Client: Which surface of the target, a fimbrillin family protein from Bacteroidales, does this minibinder cover?

Consultant: It lays a four-stranded sheet across a patch made mostly of loops, with both hydrophobic and charged side chains. All structures and outcomes here are computed, and none has been checked by experiment.

Client: The target sequence is: MLSACSQDEVLNPLDKAPVAMTFTADISSQLRTNTRVSGTAFEQNDAVGIVACVLDDSGTETTDLTQLNCKYVYDGTRFSSESPYYFRNLQEVKFKAYYPYRSNAELNSERKFVIHADATHQTSVWQRRNDILYAEAAPTSVRRPQVAFSGENHAFKHLMSQMTIEFRAGDGIPDLSLLSGYTLKGLYLTGTYEIGTRDILADTGISRADLRMSVTGTATPSLSAAPVLLIPQPCSGNRLSLEVTYDGQVYKADLDPRTYTMASAILMKGYHYTFTVTVSKTGLSVGEVQIRDWTVIPGIPATATL

The starting binder is: MPFDFVSNNPDDRDELLAAIKAQGLTDDNDESESTVGTKTARVRKFHDGDDRYEFYEIIDNDDDSPSVIYFLERIR

Modelled complex:
């Protein structure tokens, strides 16, 4: 029996015209307003790359048909593209998004780009470039071409680790005017990101090195140093060694980035680690660590040594 | 010195463990697991004489496509 099917009821939207993917996006509510990533949202001219993963009948990602790096630009209200992803058939697609966009010329043959986290790449400009965000949407199809990178599971999330040291003047130290810098010892300072993935990989083929940061001291009892962005990694020797330079003298301590539930010292993606370090005439002490998800905050071990 | 590595391919797990054994590292049969939020770290210990190594399996289960990172790291 031929049912009375209206010609206005299209079962395959591709019979009418090409269908472009569009999307809305949020960054997780944990964006800090005073960080190198400004505001709680994308800014005008921010660009994301969209990677499309077509799913087979079992829901498994395939690689055989993709516009693998479509650029979408934020205009202050919405994302749009001069070369959007067009749906090719009725198959489901899982859309993956990353920020900041990199052109295909900037990618290597494995579709990766390099991240440098050494001191020269810790300026606010470089931190914005190194603040890699990733989001993944629920599978959709040409029948629902509008995608949302929003909500608890699908908003953009930070892939780097972030650290802040808050200095305090302790016994025999009048203020922090003579504080000049600190060094985080033995870090992997180079990594790679493959577009459409959710992790940054440290480049372990490059030896660990020290991250030496300058600090302009102030005549105050406390001073929050500018944050650094770090590649997620296990800490060498299961500890993170710190050197602090005060009055031309180098003081040493160990930082412990472990939460109560972690057995090993690992800098985890999407976390902001805040260490309080007190400089006294007898050495450093490390107060209680604050560990915040860029979206959630667990506590807190504290360790002090000379 | 023994190799170090990192991988984000979940299919690599058994091959990486076999490579650790092939490098002559002895499995201590000491594995621990810790979870914070959606993230789980598993740590398995190895040694070579006085040298100590940790094999990390760092898992993120926050959606339908969980991710994993493998690290082998010399502790001392």
């Amino acid at each position: 029996m031929l049912s009375a099917c209206s010609q206005d009821e299209v079962l395959n939207p591709l019979d009418k015209a090409p269908v472009a993917m569009t999307f809305t996006a949020d960054i997780s509510s944990q964006l800090r307003t005073n960080t190198r990533v400004s505001g709680t949202a994308f800014e005008q001219n921010d660009a994301v790359g969209i990677v499309a993963c077509v799913l087979d009948d079992s829901g498994t990602e395939t690689t055989d048909l993709t516009q693998l790096n479509c650029k979408y630009v934020y205009d202050g209200t919405r994302f749009s593209s001069e070369s959007p992803y067009y749906f090719r058939n009725l198959q489901e697609v899982k859309f993956k998004a990353y920020y900041p966009y990199r052109s295909n010329a900037e990618l290597n043959s494995e579709r990766k780009f390099v991240i440098h986290a050494d001191a020269t790449h810790q300026t606010s400009v470089w931190q914005r470039r190194n603040d890699i965000l990733y989001a993944e949407a629920a599978p959709t199809s040409v029948r629902r071409p509008q995608v949302a990178f929003s909500g608890e599971n699908h908003a953009f999330k930070h892939l780097m680790s972030q650290m802040t040291i808050e200095f305090r003047a302790g016994d025999g130290i009048p203020d922090l005017s003579l504080l000049s810098g600190y060094t985080l010892k033995g870090l992997y300072l180079t990594g790679t990101y493959e577009i459409g993935t959710r992790d940054i990989l440290a480049d372990t083929g490059i030896s660990r090195a020290d991250l030496r940061m300058s600090v302009t001291g102030t005549a105050t009892p406390s001073l929050s140093a500018a944050p650094v962005l770090l590649i997620p990694q296990p800490c060498s020797g299961n500890r993170l060694s710190l050197e602090v330079t005060y009055d031309g003298q180098v003081y040493k301590a160990d930082l412990d980035p472990r939460t109560y539930t972690m057995a090993s010292a690992i800098l985890m993606k999407g976390y902001h680690y805040t260490f309080t370090v007190t400089v006294s005439k007898t050495g450093l002490s490390v107060g209680e660590v604050q560990i915040r998800d860029w979206t959630v905050i667990p506590g807190i071990p504290a360790t002090a040594t000379l | 010195m023994p190799f170090d590595f990192v991988s984000n391919n979940p299919d690599d797990r058994d091959e990486l463990l076999a490579a650790i054994k092939a490098q002559g590292l002895t499995d201590d049969n000491d594995e621990s697991e810790s979870t914070v939020g959606t993230k789980t770290a598993r740590v398995r210990k190895f040694h070579d004489g006085d040298d100590r190594y940790e094999f990390y399996e760092i898992i993120d289960n926050d959606d339908d496509s969980p991710s994993v990172i493998y690290f082998l790291e010399r502790i001392r």

Taking that binder as the baseline, what does p.Lys39Gln do in its second strand?

Consultant: It is predicted to boost binding and becomes the baseline. Like lysine, glutamine rests against target Met268 and Lys269, but it adds a hydrogen bond to the Lys269 backbone. That bond, and the removal of a positive charge beside a target lysine, probably explain the gain. Binder Asp4 also picks up a backbone hydrogen bond to target Thr204.

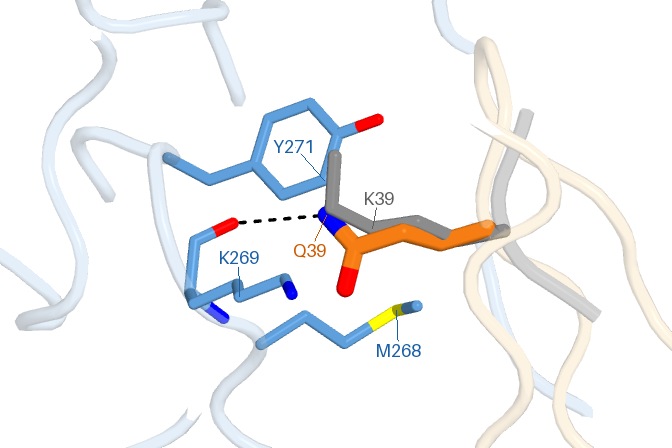
The p.Lys39Gln site is shown with target Met268, Lys269 and Tyr271, with the old side chain gray, the new one orange and target residues blue. The close-ups each come from a single predicted structure, whose polar contacts are dashed; only those that persist from model to model count as bonds in the text.

Client: How does p.Gln39Leu + p.Ser67Lys compare?

Consultant: It scores far below the baseline and is dropped. The model cannot place this binder reliably, so its contacts are unknown. Leucine cannot make the glutamine's hydrogen bond, and lysine would put a long, positive side chain where binder Ser67 touches target Arg198 and bonds to Asp199. Either could be responsible.

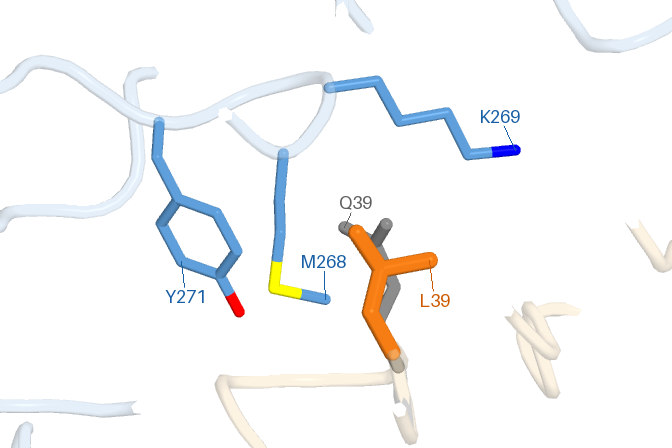
The p.Gln39Leu change is overlaid on the earlier pose beside target Met268, Lys269 and Tyr271.

Client: What about two loop mutations, p.Asp4Glu + p.Asp63Asn?

Consultant: The pair is predicted to be neutral, so the baseline stays. Binder Glu4 loses the bond to target Thr204 and only grazes it and Tyr188. Position 63, which scarcely reaches target Asn153 in this baseline, now hydrogen-bonds to its backbone and to Arg198, and touches Glu136. The loss and gain may cancel.

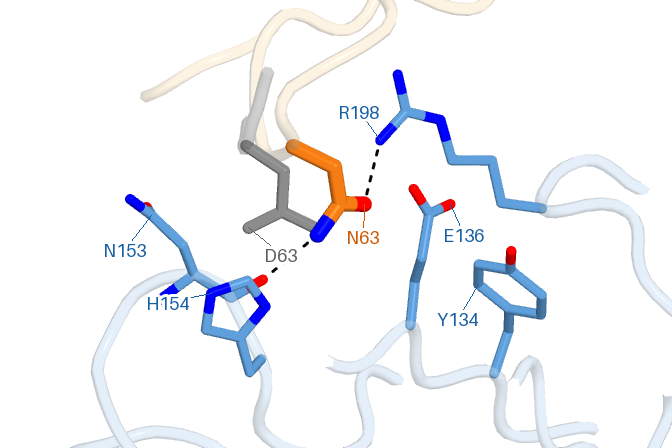
The p.Asp63Asn site appears with target Tyr134, Glu136, Asn153, His154 and Arg198.

Client: And p.Val6Phe, in the binder's opening loop?

Consultant: This mutant underperforms in silico and is set aside. Valine touches target Leu201 and Thr204, and the ring extends that reach to Tyr188, Ala202 and Pro234. However, binder Phe71 loses its contact with Thr204. The two rings may compete for space, so touching more residues need not mean a better fit.

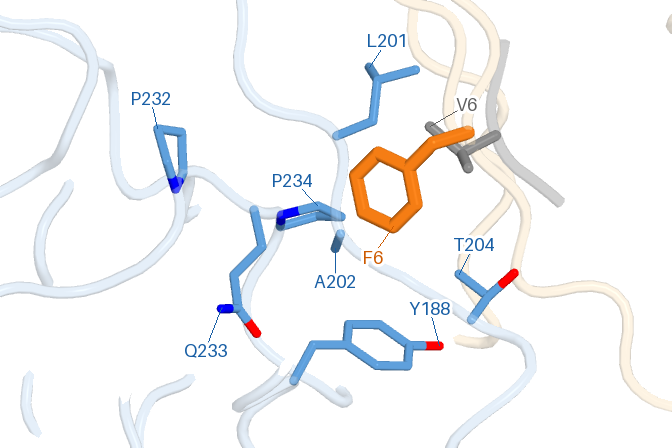
The p.Val6Phe site is drawn among target residues including Tyr188, Leu201, Thr204 and Pro234.

Client: Where does p.Ser32Asp + p.Tyr56His land?

Consultant: It scores level with the baseline and is not kept. In the first strand, binder Asp32 meets target Ala263 more fully than serine does. In the third, the smaller histidine ring retains target Pro234 but gives up Ile266, which binder Ala41 now touches. Binder Glu73 also reaches target Tyr188. These small exchanges seem to balance.

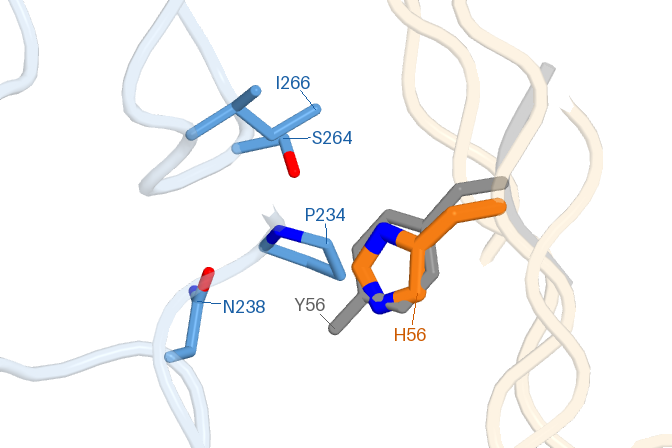
The p.Tyr56His site is shown with target Pro234, Asn238, Ser264 and Ile266.

Client: What happens with p.Val6Leu + p.Ile75Arg?

Consultant: By the model, it is about as likely to bind as the baseline, which stands. Binder Leu6 keeps target Leu201 and trades Thr204 for Asp199. Near the end of the fourth strand, isoleucine sits against target Gly237, whereas arginine only skims Gly237 and Asn238 and finds no salt bridge.

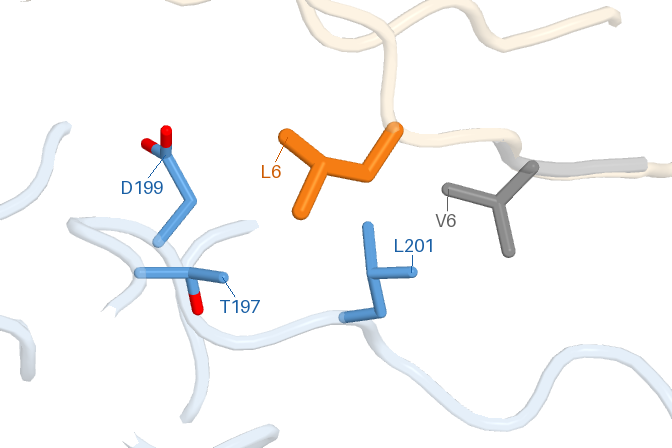
For p.Val6Leu, the old binder is overlaid on the new pose beside target Thr197, Asp199 and Leu201.

Client: How does p.Phe71Ile fare in the fourth strand?

Consultant: Its predicted effect is neutral, and it is not adopted. Phenylalanine spans target Ala202, Thr204 and Pro234, while isoleucine retains only Pro234. Binder Asp4 also loses its bond to Thr204, and binder Tyr56 leaves target Ile266. The contacts don't explain why this costs so little, but the ring appears dispensable.

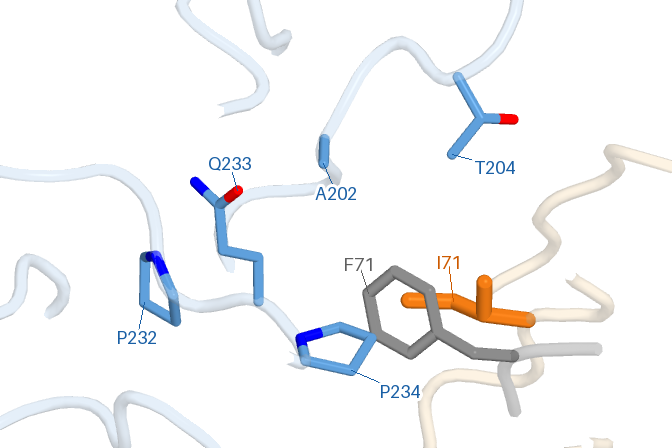
The p.Phe71Ile site appears with target Ala202, Thr204, Pro232, Gln233 and Pro234.

Client: And p.Asp62Glu, in the loop before that strand?

Consultant: In silico it matches the baseline, so aspartate stays. Both acids form a salt bridge with target Lys157, and glutamate also leans on Arg198. A loop can plausibly absorb the extra length while keeping the charges paired.

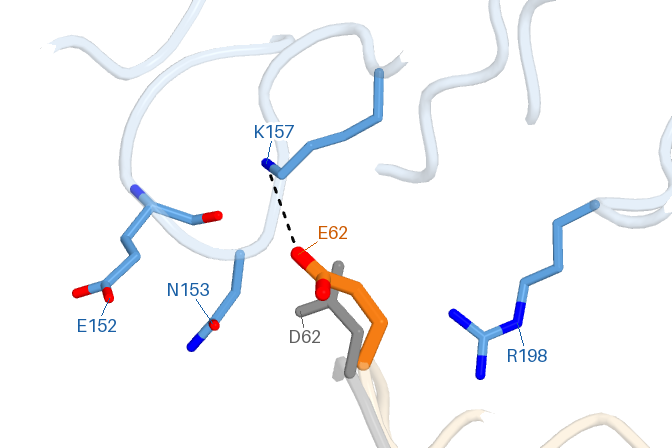
The p.Asp62Glu site is drawn with target Glu152, Asn153, Lys157 and Arg198.

Client: What comes of p.Gln39Ala + p.Glu54Arg?

Consultant: The combination is predicted to diminish binding and is discarded. Binder Ala39 loses target Lys269 and hardly reaches Met268. In the third strand, arginine replaces the glutamate's hydrogen bond to target Ser264 with one to Asn238, while binder Glu73 gains a bond to the target's Gly237 backbone. The shortened side chain at 39 is a plausible cause, but the charge reversal may contribute.

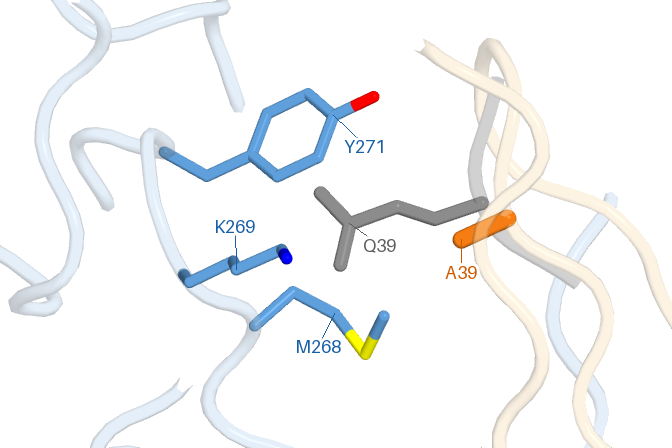
The p.Gln39Ala site is shown with target Met268, Lys269 and Tyr271.

Client: How about p.Asp4Glu + p.Ala41Ser?

Consultant: That scores below the baseline and goes no further. Binder Glu4 again loses the bond to target Thr204. In the second strand, alanine sits against target Met262, but serine only brushes Met262 and Ile266, and binder Tyr56 loses Ile266 too. A hydroxyl probably suits this hydrophobic spot poorly, though neither mutation is tested alone.

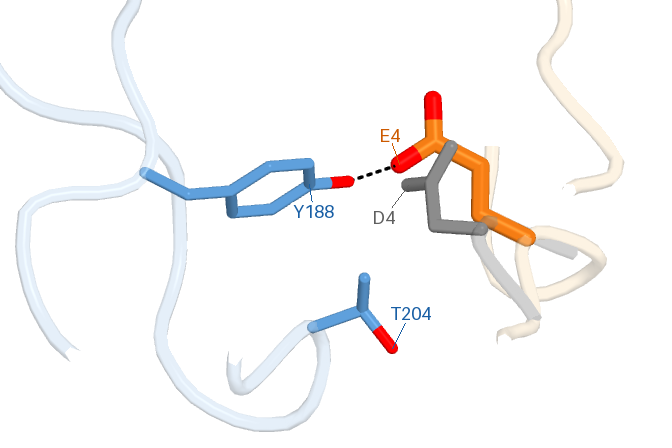
The p.Asp4Glu site appears with target Tyr188 and Thr204.

Client: What does p.Asp60Glu do in the third strand?

Consultant: It is predicted to be deleterious, so aspartate remains. The salt bridge to target Lys269 survives, but the close packing against that lysine is lost, as is binder Asp4's bond to target Thr204. A strand may leave less freedom for a longer acid than the loop at 62 does.

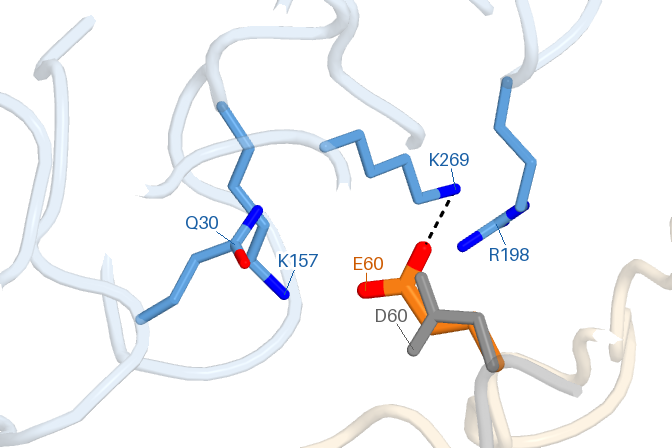
The p.Asp60Glu site is drawn with target Gln30, Lys157, Arg198 and Lys269.

Client: And p.Ser67Ala, in the fourth strand?

Consultant: The model makes it less likely to bind, and serine is retained. Alanine still touches target Arg198 but has no hydroxyl to bond with Asp199. With no other contact change apparent, that hydrogen bond is the likely reason.

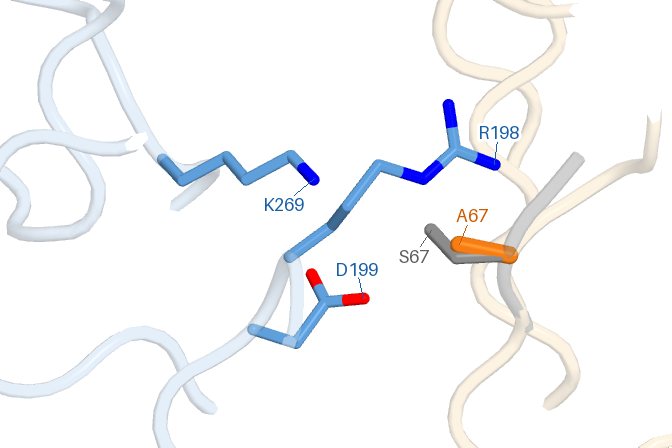
The p.Ser67Ala site is shown with target Arg198, Asp199 and Lys269.

Client: What is the result for p.Ala41Val + p.Arg76Lys?

Consultant: It outperforms the baseline in silico, and both mutations carry forward. Where alanine touches only target Met262, valine also reaches Ile266 and Met268, apparently filling out a hydrophobic cluster. Neither residue at binder position 76 makes lasting contact with the target. That points to valine, although the pair does not isolate it.

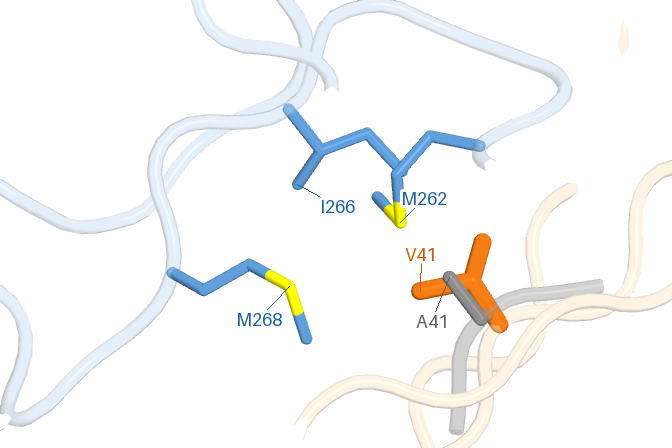
The p.Ala41Val site appears with target Met262, Ile266 and Met268.

Client: On that baseline, how does p.Gln39Val do?

Consultant: It is predicted to diminish binding, so glutamine stays. Valine loses target Met268 and Lys269, including the backbone bond, and only grazes Met262. Binder Ser34 and Val36 gain contacts with target Ala263 and Thr261, respectively, but Val36 loses its backbone bond to target Tyr271, and binder Glu54 and Tyr56 leave target Ser264. A short, branched side chain seems unable to hold this edge in position.

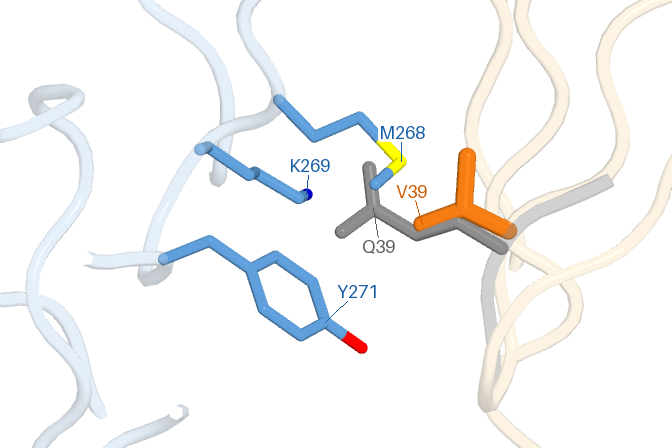
The p.Gln39Val site is drawn with target Met268, Lys269 and Tyr271.

Client: What about p.Ile69Ser, in the fourth strand?

Consultant: The mutant scores below the baseline and is left behind. Isoleucine covers target Asp199 and Leu201, while serine scarcely reaches Asp199. Binder Asp4 gains a bond to the target's Ala202 backbone and binder Phe71 meets target Gln233, but these apparently cannot replace the lost hydrophobic bulk.

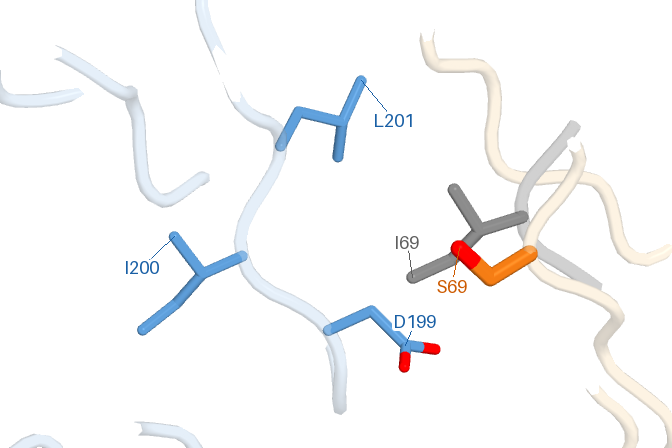
The p.Ile69Ser site is shown with target Asp199, Ile200 and Leu201.

Client: And p.Val6Thr + p.Val36Leu?

Consultant: Together they are predicted to be beneficial and form the new baseline. Binder Val6 now touches only target Leu201; threonine, of similar size, keeps that contact and adds a hydrogen bond to Thr204. In the first strand, binder Leu36 gives up target Met262 but retains Met268, Tyr271 and the backbone bond to Tyr271. The new hydrogen bond is an appealing explanation, but the credit cannot be divided.

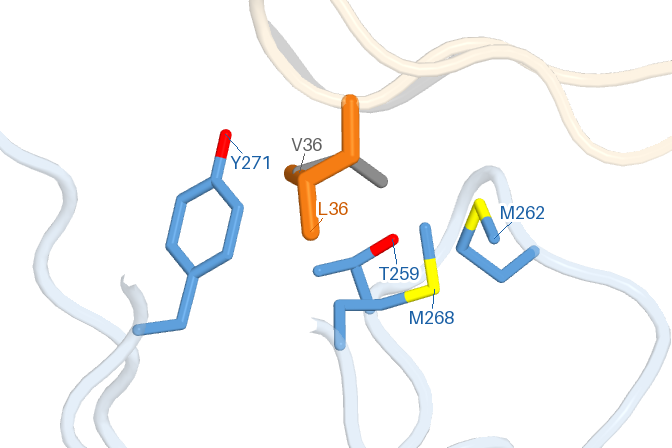
The p.Val36Leu site appears with target Thr259, Met262, Met268 and Tyr271.

Client: How does p.Leu36Pro + p.Glu73Lys turn out?

Consultant: By the model it is far less likely to bind, and the baseline is unchanged. No dependable pose emerges, so the reasons are inferred. Proline lacks a backbone NH and distorts strands, which could break the bond to target Tyr271. Binder Glu73, in the fourth strand, touches target Pro234 and forms a salt bridge with Arg208, which lysine would repel.

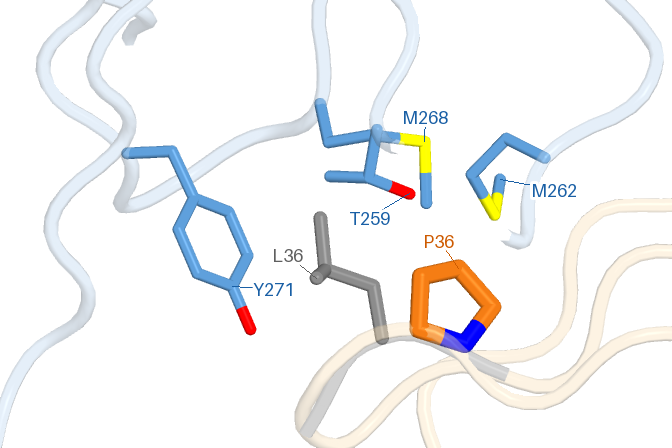
The p.Leu36Pro change is overlaid on the earlier pose beside target Thr259, Met262, Met268 and Tyr271.

Client: Which design is best overall?

Consultant: It is the one carrying p.Val6Thr + p.Val36Leu + p.Lys39Gln + p.Ala41Val + p.Arg76Lys, which scores far above the start and has a confidently predicted interface.

Its sequence is: MPFDFTSNNPDDRDELLAAIKAQGLTDDNDESESTLGTQTVRVRKFHDGDDRYEFYEIIDNDDDSPSVIYFLERIK

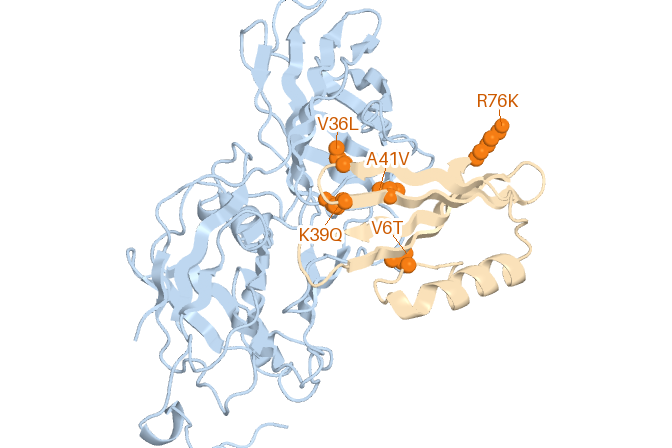
The whole final complex shows the target in pale blue, the binder in pale orange and side chains that differ from the start as orange spheres.

Client: So what does this target want from a binder?

Consultant: The predictions favor hydrophobic cover for target Met262, Ile266, Met268 and Tyr271, supplied by binder Leu36, Val41, Tyr56 and Ile58. At the edge of that patch, they favor glutamine at binder position 39, long enough to reach the target's Lys269 backbone and able to bond with it.

Along the target stretch from Arg198 to Thr204, they favor a small hydroxyl at binder position 67, hydrophobic bulk at 69 and a modest side chain such as threonine at 6. Acids face the target's positive charges: binder Asp60 at Lys269 and Arg198, aspartate or glutamate at 62 for Lys157, and Glu73 at Arg208. Binder position 71 tolerates isoleucine in place of its ring.

The model argues against phenylalanine at 6, valine at 39, glutamate at 60, alanine at 67 and serine at 69. With evidence only from paired mutations, it also cautions against proline at 36, leucine or alanine at 39, serine at 41, arginine at 54, and lysine at 67 or 73, where it would face a target arginine.